Stepwise redesign of a nanobody against a lamprey galectin

The nanobody covers a largely polar patch of a galectin from lampreys (Petromyzontidae). An alanine-aspartate-glycine turn offers exposed backbone and a negative charge, while nearby strands and loops add further acidic groups, an arginine, a histidine, a proline and a leucine.

Target sequence: MGSLEVPYELPVADGVNFGWCLTVRGAILDNPTGFTLNLRTADGNIALHLNPRFQDGDAGRVVVLNSLLGDSWGSEERPGEFPFAAGEPFEVRLRCCEDVFRVEVNDVIPLCDFRHRAEASSITSVHISGDVSLSAVETS

Starting nanobody: QVQLVESGGALVQPGGSLRLSCAASGFTDSIYYLRWYRQAPGKEREWVAGMYADTGSTSYEDSVKGRFTISRDDARNTVYLQMNSLKPEDTAVYYCNVRSREVYWGQGTQVTVSS

Modelled complex:
Amino acid sequence: MGSLEVPYELPVADGVNFGWCLTVRGAILDNPTGFTLNLRTADGNIALHLNPRFQDGDAGRVVVLNSLLGDSWGSEERPGEFPFAAGEPFEVRLRCCEDVFRVEVNDVIPLCDFRHRAEASSITSVHISGDVSLSAVETS
Amino acid sequence: QVQLVESGGALVQPGGSLRLSCAASGFTDSIYYLRWYRQAPGKEREWVAGMYADTGSTSYEDSVKGRFTISRDDARNTVYLQMNSLKPEDTAVYYCNVRSREVYWGQGTQVTVSS
Repeated sequence: MGSLEVPYELPVADGVNFGWCLTVRGAILDNPTGFTLNLRTADGNIALHLNPRFQDGDAGRVVVLNSLLGDSWGSEERPGEFPFAAGEPFEVRLRCCEDVFRVEVNDVIPLCDFRHRAEASSITSVHISGDVSLSAVETS
Repeated sequence: QVQLVESGGALVQPGGSLRLSCAASGFTDSIYYLRWYRQAPGKEREWVAGMYADTGSTSYEDSVKGRFTISRDDARNTVYLQMNSLKPEDTAVYYCNVRSREVYWGQGTQVTVSS
């Protein structure tokens, strides 16, 4: 059984509602620059952009969250922790709560809460790209 | 210099078909998303159809779903919008839009659906 093809897209048929959970499992490639996980809307915008960067200039390794709405990037959120390592497996979980997406990495590391900037029900797909291999992308 | 040039707009009777073209040139960055928008007189510009460049996945605004199809020809660097079963409500200026690192717009092409 092979890994999922990257870039990977998973349609979300009925939108995202309170209680929705996304689980992404995979591994960071060797010598990575970064990866992205986007919750996309139909018009090509992004309700939640999750972008771990292994090299962000002099800042080093940083996780960046943002949105792309009305074709404009919003304000970046940078939670400070960097729970990813080159060549290592990872699990990212996004949980849709009433006012936020709760972002957890490897079950034991709550990374941050990302306040909703677009209606969660407008989300139509999950898109993952960058320097990862993927073994599972699941919703519940 | 990035350029997007639309063509194919015309006057057509209800129920007819048109294919719009958008010739793209001058891109030095990766293209992420290809879109068509439209703007009817007195209304806001609205998204109509889109295609992700990396997966080829397409999406459509509800009122055009099943009637319009976005496609592309990479050899010609051209994006198409096939419009079938046209209605008077489809009358608008249609714009090609490309998102790379930046967002680029074409000049628009007029589609008029009238008997």

All structures and binding outcomes here are computed predictions, not laboratory measurements. Residues are numbered sequentially along each chain, without an antibody numbering scheme.

The binder uses all three of its variable loops. CDR1 and framework residue W47 meet the target's A42-D43-G44 turn, CDR2 reaches from there to target P7, E9, R40 and H127, and CDR3 lies by target G44, L68 and D71. Each mutant is built on and compared with the current lead, the best design so far, which at first is the starting nanobody.

Mutant 1. The swap Y33S, in CDR1, replaces a tyrosine that hydrogen-bonds to the backbone of target A42 and rests against D43 and G44. It is predicted to be deleterious. No reliable binding pose emerges, and a plausible reason is that serine is too small to cover the turn.

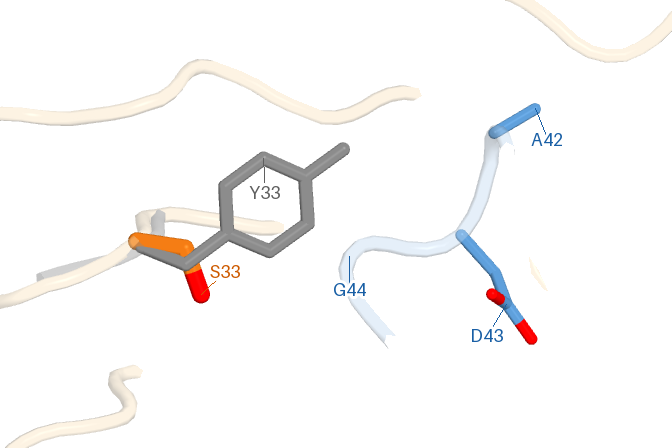
Y33S is overlaid on the lead's pose, with the old side chain gray, the new one orange, and target A42, D43 and G44 blue. Dashes in these pictures mark polar contacts in a single prediction; only those that persist from model to model count as bonds in the text.

Mutant 2. R35K changes a CDR1 arginine that hydrogen-bonds to the backbone of target D43 and forms a salt bridge with target D71. The swap is computed to be unfavorable, and the binder's placement becomes uncertain. Lysine keeps the charge, but its single amine probably cannot join two partners as arginine's broad guanidinium group does.

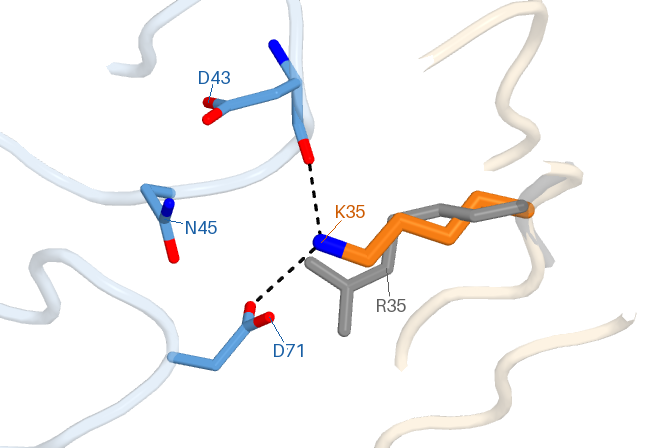
R35K is shown with target D43, N45 and D71.

Mutant 3. Y52N, S57K and S59Y all fall in CDR2. In the lead, Y52 lies against target R40 and G44, S57 hydrogen-bonds to target E9, and S59 touches target A42 and bonds to its backbone. Together the swaps are predicted to be deleterious. There is no dependable pose to inspect, so lost aromatic packing and crowding at the two serine sites are only possible explanations.

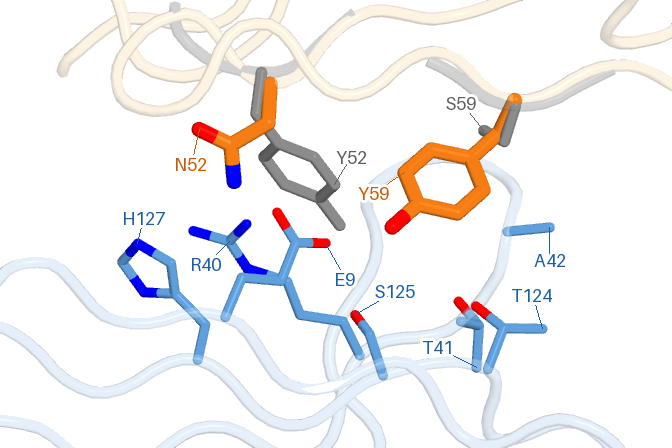
S59Y and Y52N are overlaid on the lead's pose near target E9, R40, T41 and A42.

Mutant 4. Y33V, Y52N and S57K replace the tyrosine on the target's turn, the tyrosine on target R40 and G44, and the serine bonded to target E9. This combination is computed to be unfavorable and leaves the complex poorly defined. Removing two rings may strip away too much contact surface, though no single swap can be blamed.

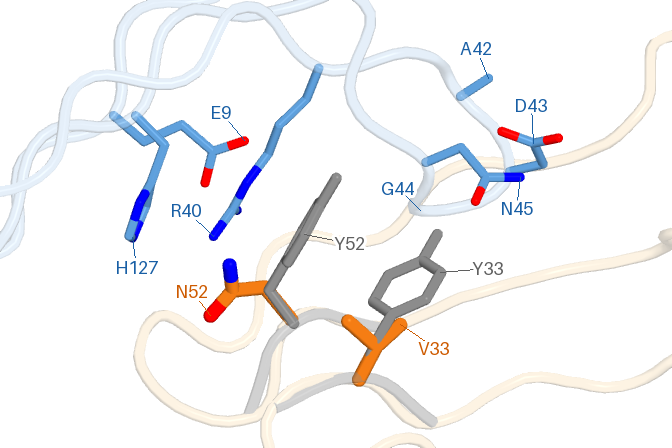
Y52N and Y33V are placed on the lead's pose beside target R40, A42, D43 and G44.

Mutant 5. R35T, D54N and S57V alter three polar contacts. Binder R35 links target D43 and D71, D54 in CDR2 touches target P7 and hydrogen-bonds to H127, and S57 bonds to target E9. The set is predicted to be deleterious, so the starting nanobody remains the lead. The new contacts are uncertain, but threonine cannot form a salt bridge and valine has no hydroxyl, and either loss could matter.

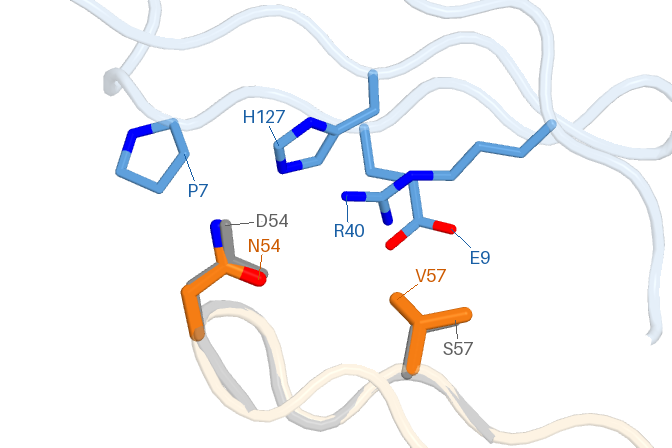
D54N and S57V are overlaid on the lead's pose with target P7, E9, R40 and H127.

Mutant 6. Y33L puts leucine in place of the tyrosine that bonds to the backbone of target A42 and leans on D43 and G44. The swap is computed to be favorable, and this mutant becomes the current lead. Leucine touches only target G44, so the tyrosine's hydrogen bond appears dispensable. A medium-sized nonpolar side chain may fit the turn better than a ring while retaining reach that serine lacks, although the contacts alone do not explain the gain.

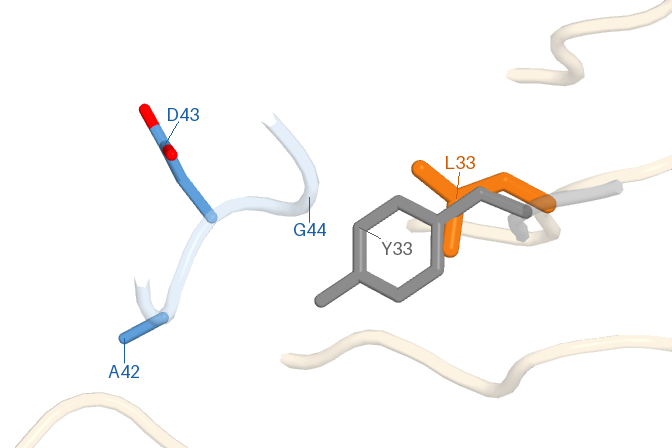
Y33L is shown beside target A42, D43 and G44.

Mutant 7. Y52G removes the CDR2 side chain that rests on target R40 in the current lead. It is predicted to be strongly deleterious, with no convincing bound arrangement. An aromatic ring suits the long, flat-ended side chain of arginine, and glycine probably gives up that packing while also loosening the loop.

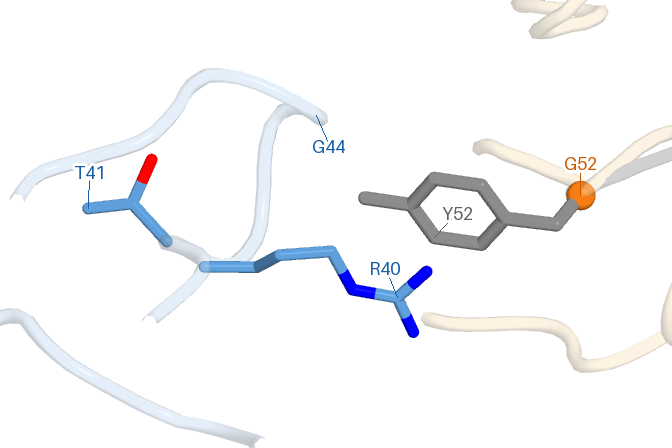
Y52G is placed on the lead's pose near target R40, T41 and G44.

Mutant 8. Y52E, D54W and T55M rework CDR2, where Y52 meets target R40, D54 touches target P7 and bonds to H127, and T55 only grazes target P7, E9 and H127. The mutant is computed to be highly unfavorable. Its pose is unresolved, but the lost ring, the lost aspartate hydrogen bond and the added bulk are all possible causes.

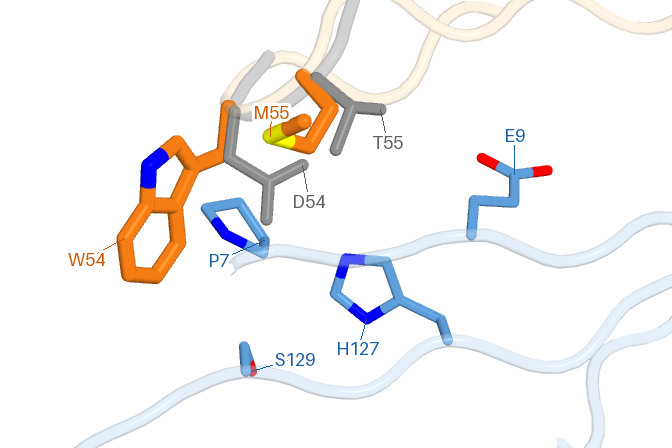
D54W and T55M are overlaid on the lead's pose with target P7, E9, H127 and S129.

Mutant 9. L33M exchanges the CDR1 leucine, which contacts target G44, for methionine. This swap is predicted to be beneficial and is carried forward in the new lead. M33 lies against both D43 and G44 of the target, probably because its longer, unbranched chain can follow the turn. Elsewhere, binder Y52 gains contact with target G44 and binder S59 with target A42, while binder R99 moves its hydrogen bond from the backbone of target G44 to that of D71.

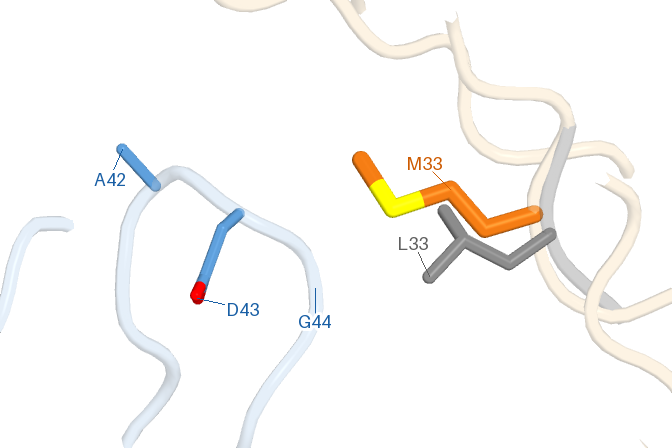
L33M is shown with target A42, D43 and G44.

Mutant 10. R35K, Y52W and R99T touch all three loops. R35 bridges target D43 and D71, Y52 covers target R40 and G44 and bonds to the T41 backbone, and R99 in CDR3 lies along target L68 and bonds to the D71 backbone. The result is computed to be very unfavorable, with no trustworthy pose. R35K was already deleterious alone in the starting design and may contribute here, but the effects cannot be separated.

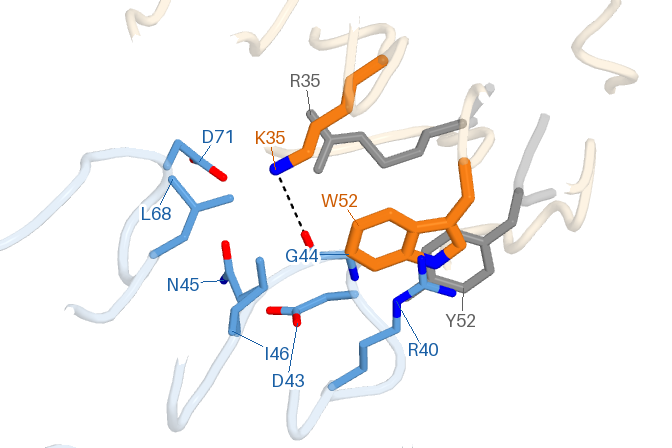
Y52W and R35K are shown among target R40, D43, G44, L68 and D71.

Mutant 11. Y32S, R99H and V103K change a CDR1 tyrosine with no stable target contact, the arginine that meets target L68 and D71, and a CDR3 valine resting on target D71. These swaps are predicted to be strongly deleterious, and the binder cannot be placed with confidence. Histidine may lack arginine's reach, and offering a lysine near the target's aspartate is not enough to rescue this combination.

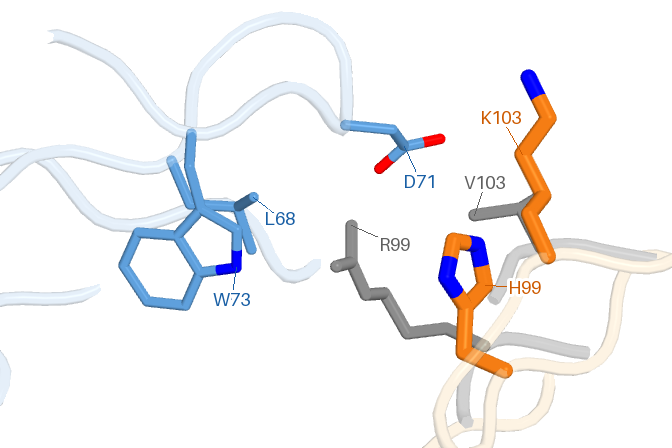
R99H and V103K are overlaid on the lead's pose by target L68, D71 and W73.

Mutant 12. Y32F, D54P and V103D come together. Binder Y32 has no lasting partner on the target, D54 hydrogen-bonds to target H127, and V103 sits against target D71. The trio is computed to be highly unfavorable and yields no clear binding mode. Proline would remove the hydrogen bond and might distort CDR2, while the new aspartate could repel target D71.

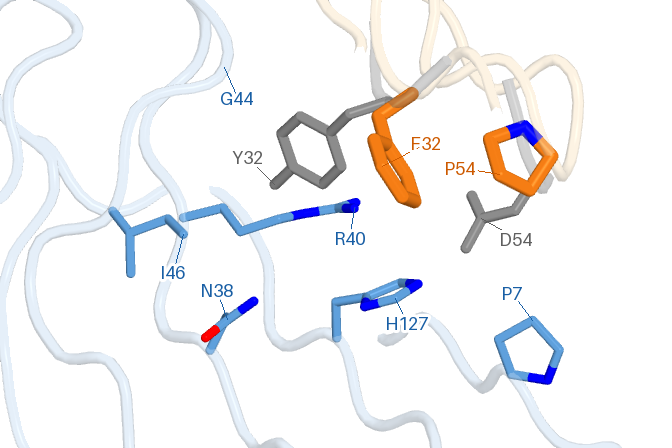
Y32F and D54P are placed on the lead's pose near target P7, R40, G44 and H127.

Mutant 13. R35K, Y52P and S59R replace the arginine linking target D43 and D71, the tyrosine over target R40, T41 and G44, and the serine bonded to target A42. The mutant is predicted to be severely deleterious. With no settled pose, each swap is a suspect: lysine may weaken the link, proline may bend the loop, and arginine may be too large for the serine's place.

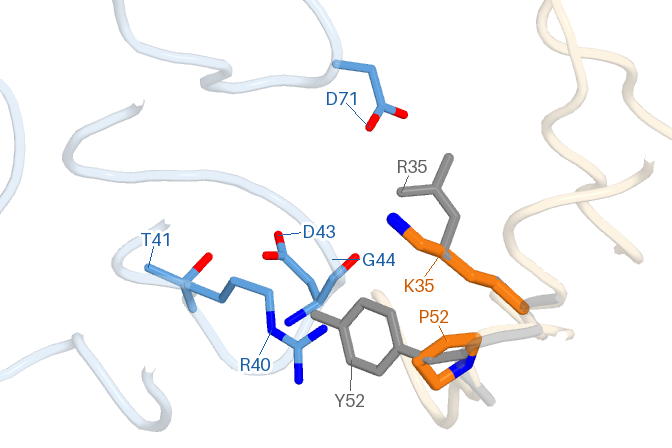
R35K and Y52P are overlaid on the lead's pose with target R40, T41, D43, G44 and D71.

Mutant 14. R99E reverses the charge of the CDR3 residue that lies along target L68 and bonds to the D71 backbone. On its own, it is computed to be strongly unfavorable, and the interface is no longer well defined. Glutamate cannot donate that hydrogen bond and is probably repelled by target D71.

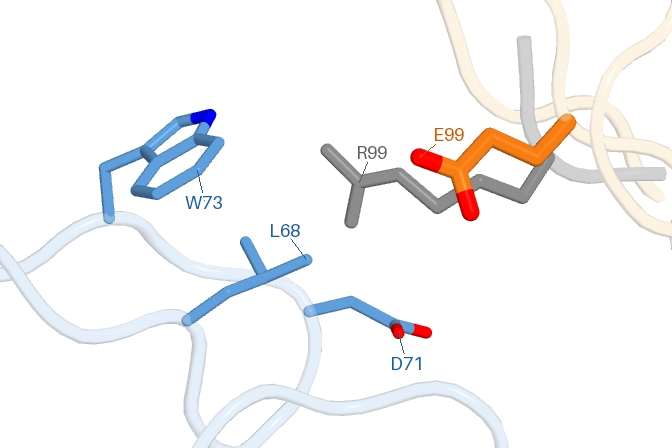
R99E is placed on the lead's pose beside target L68, D71 and W73.

Mutant 15. S57K, seen earlier in combinations, now singly replaces the CDR2 serine that hydrogen-bonds to target E9. The swap is predicted to be highly deleterious, and no reliable pose supports a new salt bridge. Lysine opposite glutamate looks attractive by charge, but the spacing probably suits a short hydroxyl side chain much better.

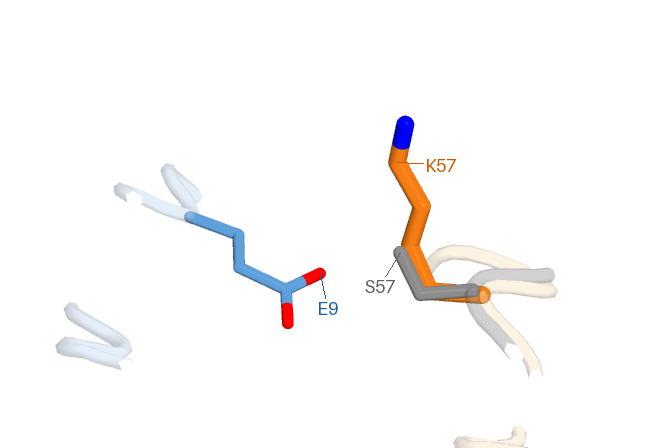
S57K is shown with target E9.

Mutant 16. Y52R substitutes arginine for the tyrosine that covers target R40 and G44 and bonds to the T41 backbone. It is computed to be very unfavorable, leaving the binding geometry in doubt. A positive charge beside target R40 may be repelled, and, as with glycine, the tyrosine's particular fit is presumably lost.

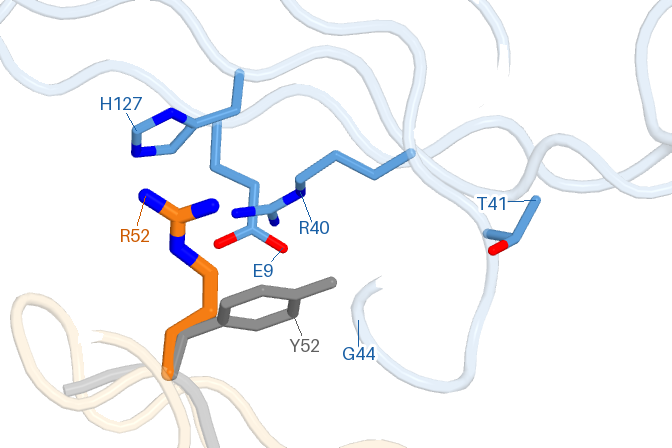
Y52R is overlaid on the lead's pose near target R40, T41 and G44.

Mutant 17. S59V changes the CDR2 serine that touches target A42 and hydrogen-bonds to its backbone. Valine here is predicted to be strongly deleterious. Its contacts cannot be read with confidence, but it has no hydroxyl to offer the backbone, and its branched side chain may crowd the turn.

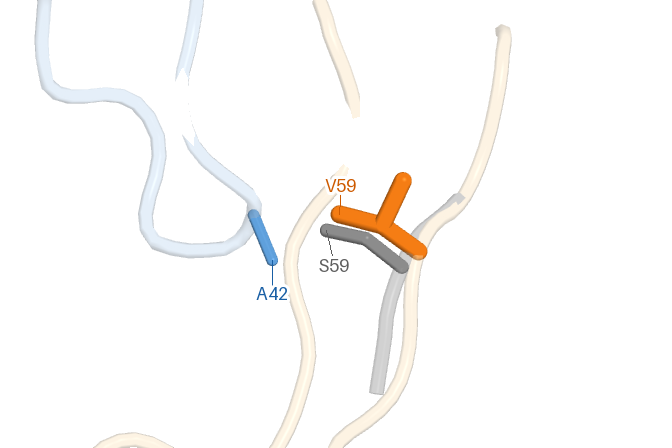
S59V is shown next to target A42.

Mutant 18. Y32E in CDR1 joins A53V and T55V in CDR2. Neither Y32 nor A53 keeps a stable contact with the target, while T55 hydrogen-bonds to target E9. The combination is computed to be strongly favorable, and all three swaps enter the lead. Binder E32 and V53 also lack stable target contacts, whereas V55 nestles against target P7 and E9. Binder Y52 loses contact with target G44, while binder R99 now touches G44 and bonds to its backbone instead of the backbone of target D71. Valine, similar to threonine in shape but nonpolar, may better suit the proline ring and the glutamate's carbon chain. The other two swaps could act through loop shape or charge, however, so the credit belongs to the set.

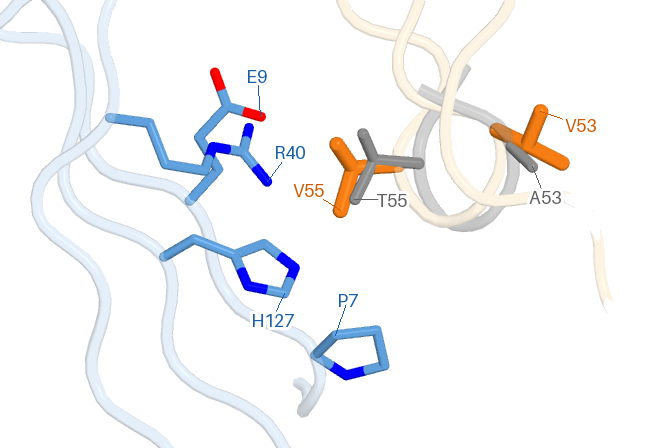
T55V and A53V are shown with target P7, E9, R40 and H127.

Mutant 18 is the best design overall. It carries Y32E, Y33M, A53V and T55V relative to the starting nanobody, and its predicted binding is far better, with a confidently modelled interface.

Final nanobody: QVQLVESGGALVQPGGSLRLSCAASGFTDSIEMLRWYRQAPGKEREWVAGMYVDVGSTSYEDSVKGRFTISRDDARNTVYLQMNSLKPEDTAVYYCNVRSREVYWGQGTQVTVSS

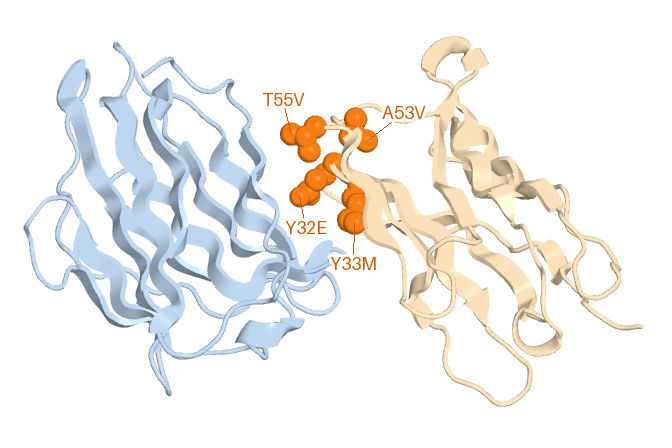
The final complex is shown with the target pale blue, the binder pale orange, and side chains that differ from the start as orange spheres.

Against this galectin, the predictions favor a binder that closely surrounds the A42-D43-G44 turn. Binder position 33 does best with a flexible nonpolar side chain, with methionine ahead of leucine, tyrosine and serine in that order. Binder S59, R35 and R99 hydrogen-bond to the turn's backbone, and both arginines form salt bridges with target D71 in the final model. Binder W47 on the turn and V103 on target D71 add packing, though the first is never varied and the second never alone.

In CDR2, the predictions favor tyrosine at 52 against target R40 and a small hydrogen-bonding serine at 57 facing target E9. The best design also keeps aspartate at 54 for target H127 and places valine at 55 by target P7, the latter supported only in company with binder E32 and V53.

The models argue against shrinking binder position 33 to serine, trading Y52 for glycine or arginine, making position 99 acidic, or enlarging the serines at 57 and 59. They also disfavor lysine at 35 and 57, even though each faces an acidic target residue, which suggests that this surface needs the proper reach and hydrogen-bond geometry as well as complementary charge.